Side-chain replacements in a minibinder for an aldehyde-activating protein

The target is the aldehyde-activating protein from Limnohabitans sp. 2KL-17.

Target sequence: MNGGCLCGAVRYKSDAEPVYQLYCHCRDCQRVSGSASAPIIFFPSQGLSIEGEVTYYESKGSSGKSIYRGFCAKCGSHLFGRLERLPDLLSIRAGTLDDPAAFQPQLHIHASQAAPWEYIDPSLRSFPHDVPQR

Starting binder sequence: GDIDMLETVVELVKENFPPNLANVKRRYARKAAEAKRNGSSEEKVQRIRREGKEQLERTKKQFPEVIQLLKQRIRDLKAA

Every structure described here, and every gain, loss or tie in binding, is a computational estimate rather than a measurement.

Q: Does Q55E compromise predicted binding relative to the starting design?

A: Yes, severely. Gln55, on the binder's second helix, hydrogen-bonds to the target's Glu17 and the backbone of its Asp15. With glutamate there, the binder cannot be placed reliably. The likely reason is that a hydrogen-bond donor has become a negative charge facing acidic residues. The starting design remains the parent, meaning the best design so far, from which the next variant is made.

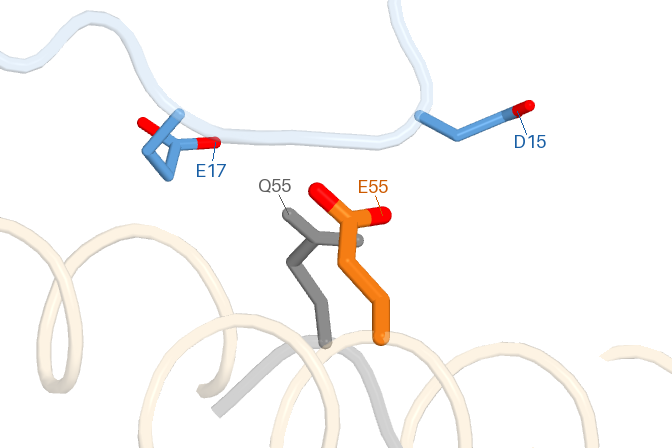
Q55E beside target Asp15 and Glu17, with the old side chain gray, the new one orange and target residues blue. Throughout, dashed lines are the polar contacts of just the one model drawn; the text goes by what most predictions agree on, which may be fewer bonds.

Q: Is the V66A variant expected to lose affinity for the target?

A: Yes, predicted affinity is lost. Val66, on the binder's second helix, rests against target Val19 and Pro44, and the variant has no dependable bound structure. Alanine is probably too short to cover this nonpolar patch. Valine stays.

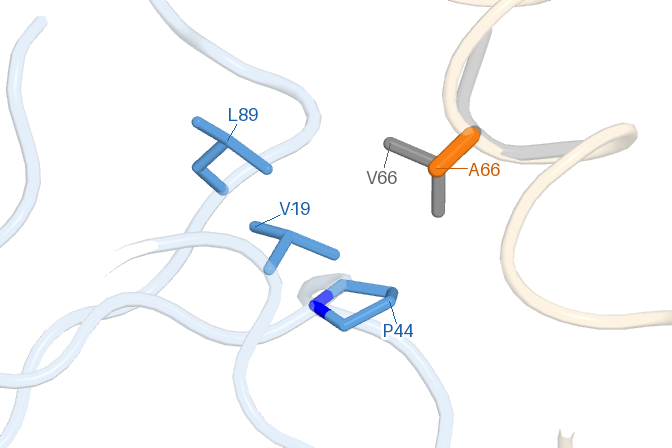
V66A with target Val19, Pro44 and Leu89.

Q: What is the predicted binding consequence of E11Q?

A: None. Neither glutamate nor glutamine at this first-helix position keeps a steady contact with the target, which may be why the variant fares about as well as the parent. The parent is kept.

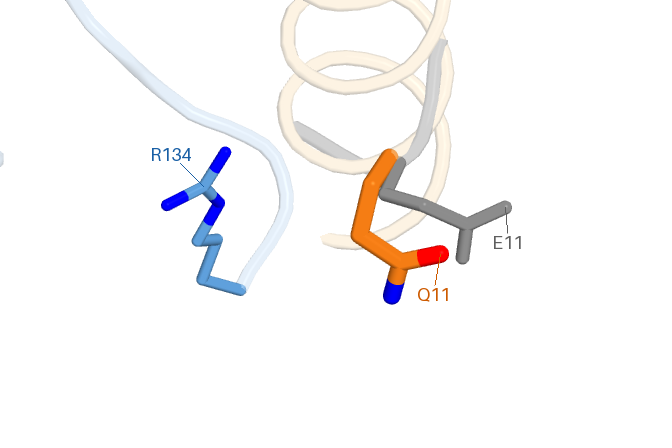
E11Q with target Arg134.

Q: Does Q62N compromise modelled binding relative to the parent?

A: Yes, by a wide margin. From the binder's second helix, Gln62 lies against target Ala16, Glu17 and Pro44 and hydrogen-bonds to the Glu17 backbone. The variant's placement is uncertain. Asparagine has the same amide on a chain one carbon shorter, so reach seems to matter here. Gln62 is retained.

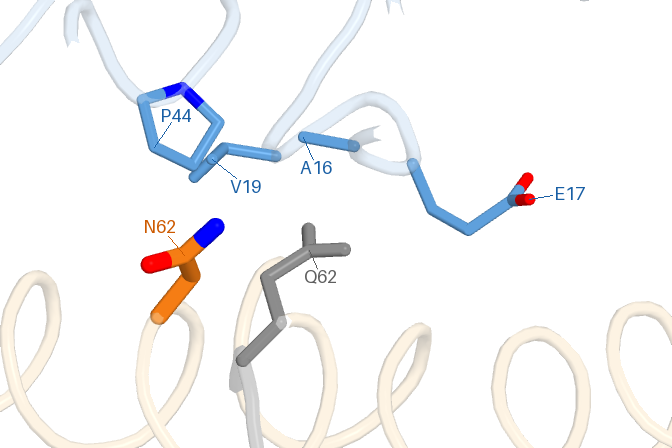
Q62N with target Ala16, Glu17, Val19 and Pro44.

Q: Does the E7P+E15Q+F63I variant lose predicted affinity?

A: Yes, a great deal, and it is dropped. In the parent, Glu7 only grazes target Arg134, Glu15 forms a salt bridge with target Arg125, and Phe63 leans on target Val19. No convincing complex emerges for the variant. Proline could disrupt the first helix, glutamine removes a charge, and isoleucine reshapes a nonpolar contact, but their effects cannot be separated.

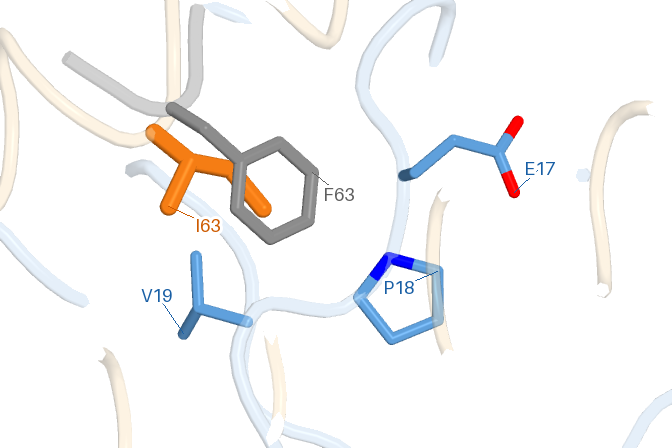
F63I with target Glu17, Pro18 and Val19.

Q: What verdict describes the computed effect of D4L+V9Y on binding?

A: Decline. On the binder's first helix, Asp4 touches target Gln133, while Leu4 also reaches Pro132 and Arg134. Binder Tyr9 keeps valine's contacts with target Tyr20 and Leu86, adds Val131 and hydrogen-bonds to Asp130. Binder Met5 loses touch with target Leu86, but the contacts otherwise grow and do not explain the result. Neither replacement is kept.

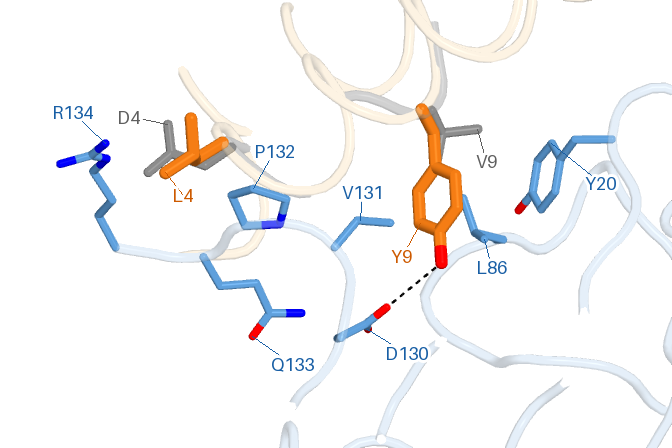
D4L+V9Y with target Tyr20, Leu86 and Asp130 through Arg134.

Q: Is T59N predicted to compromise binding compared with the parent?

A: Yes, it is. Thr59, on the binder's second helix, sits against target Glu17, and with asparagine the bound arrangement becomes unclear. Threonine's compact, branched shape may fit there better than a more polar amide. Thr59 stays.

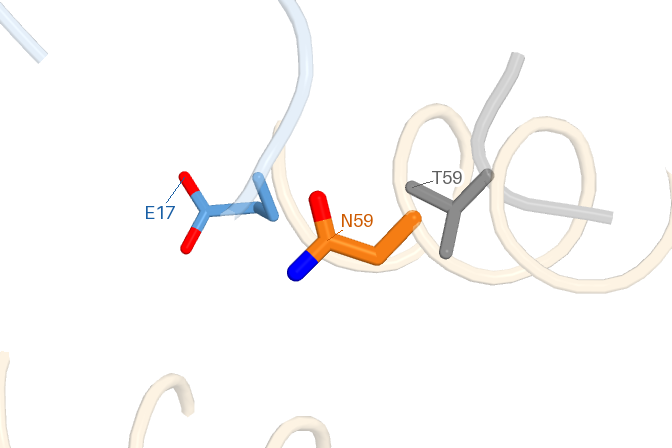
T59N with target Glu17.

Q: Does the Q55K variant lose affinity in the model?

A: No, it gains predicted affinity. Binder Lys55 keeps the hydrogen bond to the target's Asp15 backbone, lies along target Glu17 and forms a salt bridge with it where glutamine made a hydrogen bond. Elsewhere, binder Asp2 pairs with target Lys65, and binder Asn20 meets Glu17. Set beside Q55E, this suggests that lysine's positive tip suits the acidic loop. This variant becomes the parent.

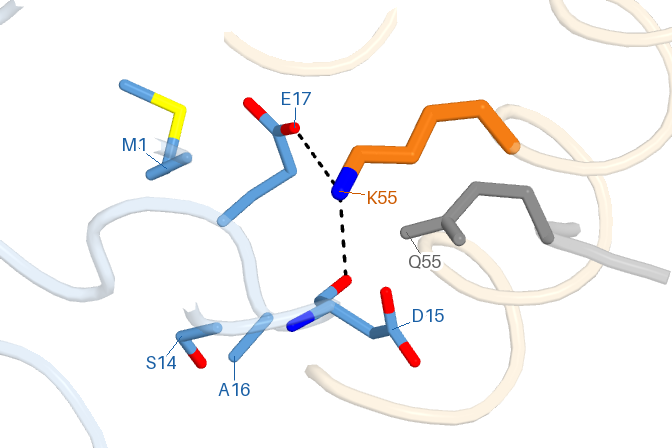
Q55K with target Met1 and Ser14 through Glu17.

Q: What is the expected binding consequence of D4R+V9M+V66D?

A: Decline, and a steep one. Binder Arg4, like the aspartate before it, only brushes target Pro132 and Arg134. Met9 adds target Leu86 to valine's contact with Tyr20, while Asp66 keeps target Val19 but loses Pro44. Binder Leu12 moves from target Leu107 to Arg125, and binder Asn16 loses its hydrogen bonds to the target backbone at Pro18 and Val19. A charge against the nonpolar Val19 patch is a plausible cause, though it is not tested alone. The parent stands.

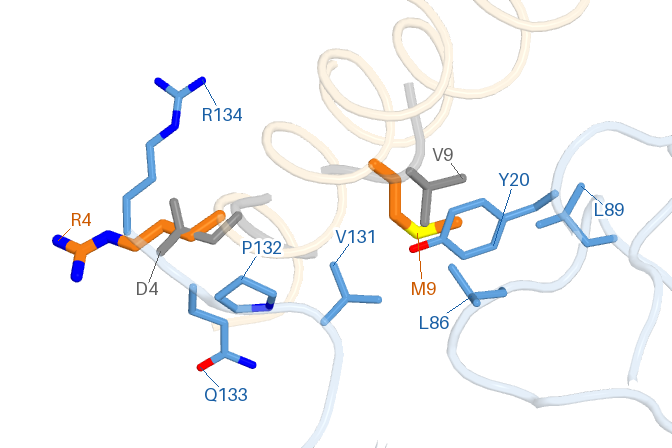
D4R+V9M with target Tyr20, Leu86, Leu89 and Val131 through Arg134.

Q: Does D2E+M5L+E15R compromise predicted binding relative to the parent?

A: Yes, badly. Along the parent's first helix, Asp2 pairs with target Lys65, Met5 nestles against target Arg85, Leu86 and Pro132, and Glu15 pairs with target Arg125. The variant cannot be positioned with confidence. Its Arg15 might repel Arg125, although the other replacements may share the blame. All are discarded.

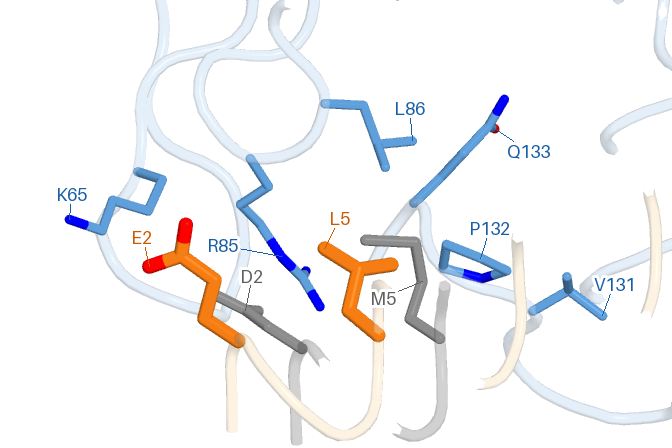
D2E+M5L with target Lys65, Arg85, Leu86 and Val131 through Gln133.

Q: Is the K55I+F63I variant expected to lose affinity?

A: Yes, the predicted loss is large, and no trustworthy complex results. Isoleucine cannot reproduce binder Lys55's hydrogen bond to target Asp15 or its salt bridge with Glu17, and it may cover target Val19 less well than Phe63 does. F63I has now appeared in two poor variants, but never alone, so its share is unknown. The parent is unchanged.

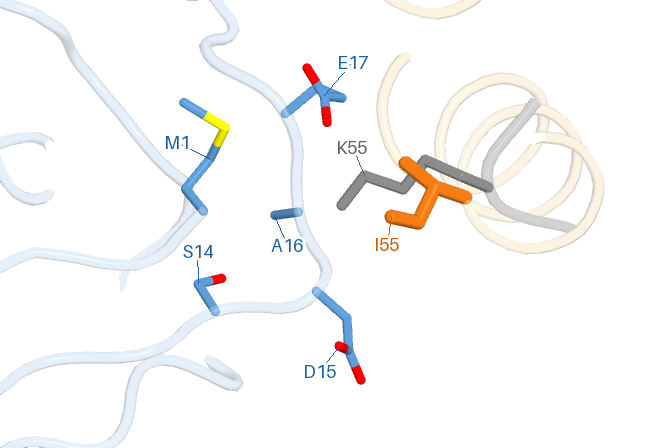
K55I, with the variant laid onto the parent's pose, beside target Met1 and Ser14 through Glu17.

Q: Which word sums up the predicted effect of V9I+N20T on binding?

A: Improvement. On the binder's first helix, Ile9 touches target Tyr20 and Leu86, where the parent's valine reaches only Tyr20. Thr20 rests on target Glu17, as asparagine did. Binder Asn23 gains a hydrogen bond to target Gln104, while binder Met5 lets go of Leu86. A slightly larger branched side chain may fill the space at position 9 better, but the credit belongs to the pair. Both pass into the new parent.

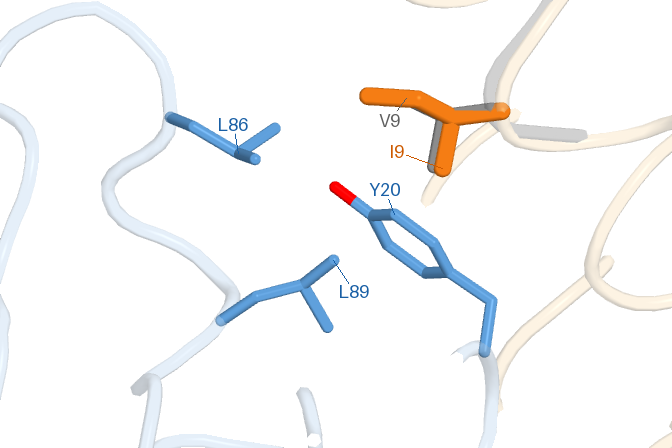
V9I with target Tyr20, Leu86 and Leu89.

Q: Does D4E+N23Y+F63H compromise computed binding relative to the parent?

A: No, it is a predicted improvement. Binder Glu4 keeps aspartate's contact with target Gln133. On the first helix, Tyr23 trades asparagine's hydrogen bonds to target Gln104 and the Ala101 backbone for a bond to Asp99, and lies against Ala101 and Ala102. On the second, His63 still covers target Val19 and adds a hydrogen bond to the Pro18 backbone, which phenylalanine's ring cannot make.

Elsewhere, binder Met5 regains target Leu86, binder Lys55 forms a salt bridge with target Asp15, and target Tyr20 gains binder Asn16 as a neighbour while losing Val13. Rings that both pack and hydrogen-bond may suit these sites, though no replacement is isolated. All three are carried forward.

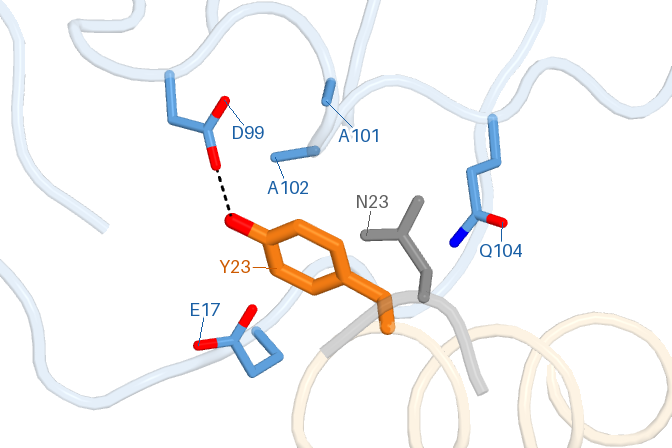
N23Y with target Glu17, Asp99, Ala101, Ala102 and Gln104.

Q: Does the K55R variant lose predicted affinity for the target?

A: Yes, it does. Binder Arg55 keeps the backbone hydrogen bond and the salt bridges to target Asp15 and Glu17, but lies against Asp15 instead of Glu17. Meanwhile, binder Arg27 and Arg58 lose their salt bridges to Glu17 and Asp15, respectively. Positive charge alone is apparently not enough, and the bulkier arginine may displace its neighbours. Lys55 stays.

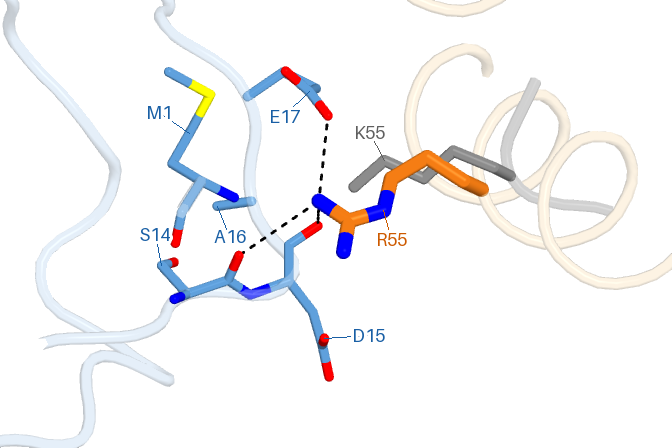
K55R with target Met1 and Ser14 through Glu17.

Q: What is the modelled binding consequence of R27E?

A: Decline. Arg27, on the binder's first helix, forms a salt bridge with target Glu17, whereas Glu27 finds no lasting partner and is probably repelled. Binder Pro19, Tyr23 and Lys55 also lose interactions with target Gln104, Ala101 and Asp15, respectively. Arg27 is retained.

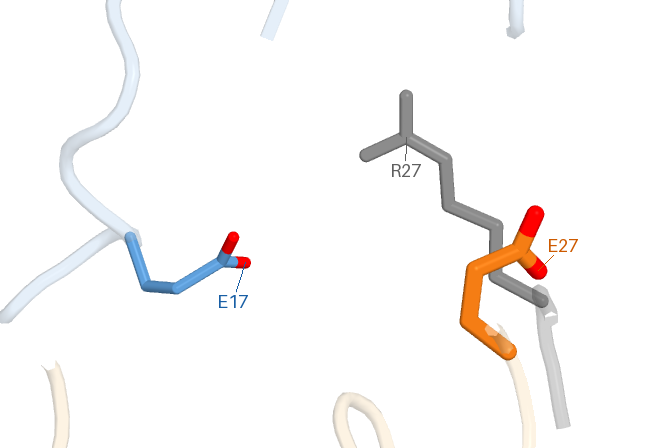
R27E with target Glu17.

Q: Is N16L expected to compromise binding relative to the parent?

A: Yes, greatly. Asn16, midway along the binder's first helix, fits against target Val19, Tyr20 and Gln106, and leucine keeps only Gln106. Binder Leu12 and Glu15 lose their hydrogen bonds to Gln106, and binder Thr20 leaves target Glu17 to bond there instead. New contacts from binder Tyr23 to target Gln104 and from binder Arg27 to target Asp99 do not compensate. The site appears to need a small polar side chain, and Asn16 stays.

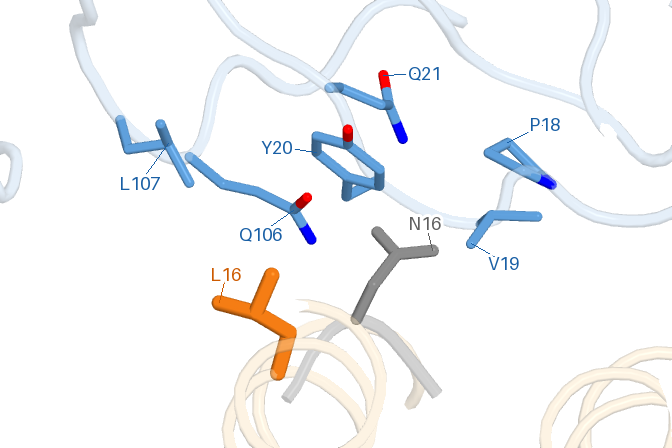
N16L with target Pro18 through Gln21, Gln106 and Leu107.

Q: Does the D2N+V13L variant lose computed affinity?

A: Yes, it falls sharply. Binder Asp2's salt bridge, now with target Arg85, gives way to a hydrogen bond from Asn2 to that residue's backbone. Binder Leu13 touches target Val19 as valine did, but the whole binder shifts. Its Thr8, Ile9 and Leu12 leave target Pro132, Leu86 and Tyr20, respectively, while its Tyr23 gains interactions with Ala101, Phe103 and Gln104. The lost charge, the added bulk or both could be responsible. Neither replacement is kept.

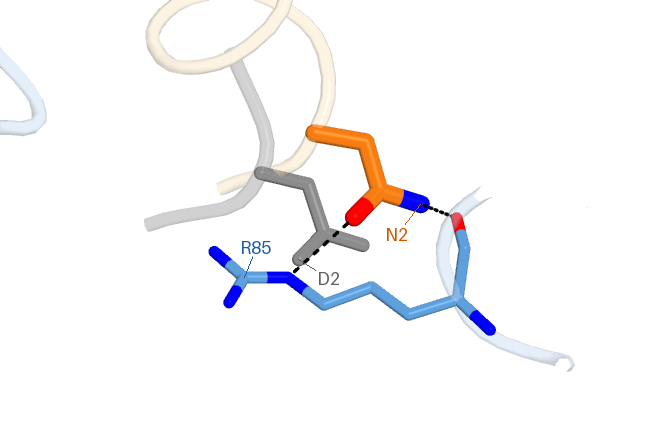
D2N with target Arg85.

The best design overall carries D4E+V9I+N20T+N23Y+Q55K+F63H and is predicted to bind far better than the start, with a confidently modelled interface.

Final binder sequence: GDIEMLETIVELVKENFPPTLAYVKRRYARKAAEAKRNGSSEEKVQRIRREGKEKLERTKKQHPEVIQLLKQRIRDLKAA

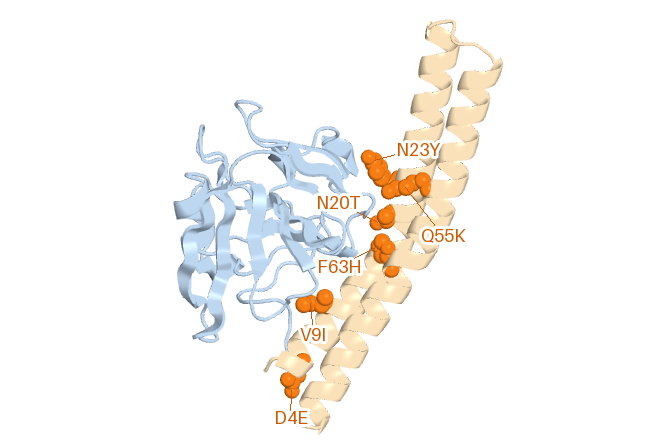
The whole final complex, with the target pale blue, the binder pale orange and side chains that differ from the start as orange spheres.

The predictions favor a binder that meets the target's acidic Asp15 and Glu17 with Lys55, Arg27 and Arg58. Single replacements support lysine in particular at binder position 55, along with arginine at 27, a small amide at 16, compact threonine at 59, a long amide at 62 and nonpolar valine at 66, facing target Val19.

With less certainty, because the evidence comes from combined replacements, they favor isoleucine at binder position 9 against target Tyr20 and Leu86, threonine at 20, hydrogen-bonding rings at 23 and 63, and acids at 2 and 15 opposite target Arg85 and Arg125. They disfavor negative charge at binder positions 27 and 55, arginine at 55, shorter side chains at 62 and 66, and leucine at 16. Added contacts alone do not ensure better predicted binding, so each replacement is best judged together with what its neighbours lose.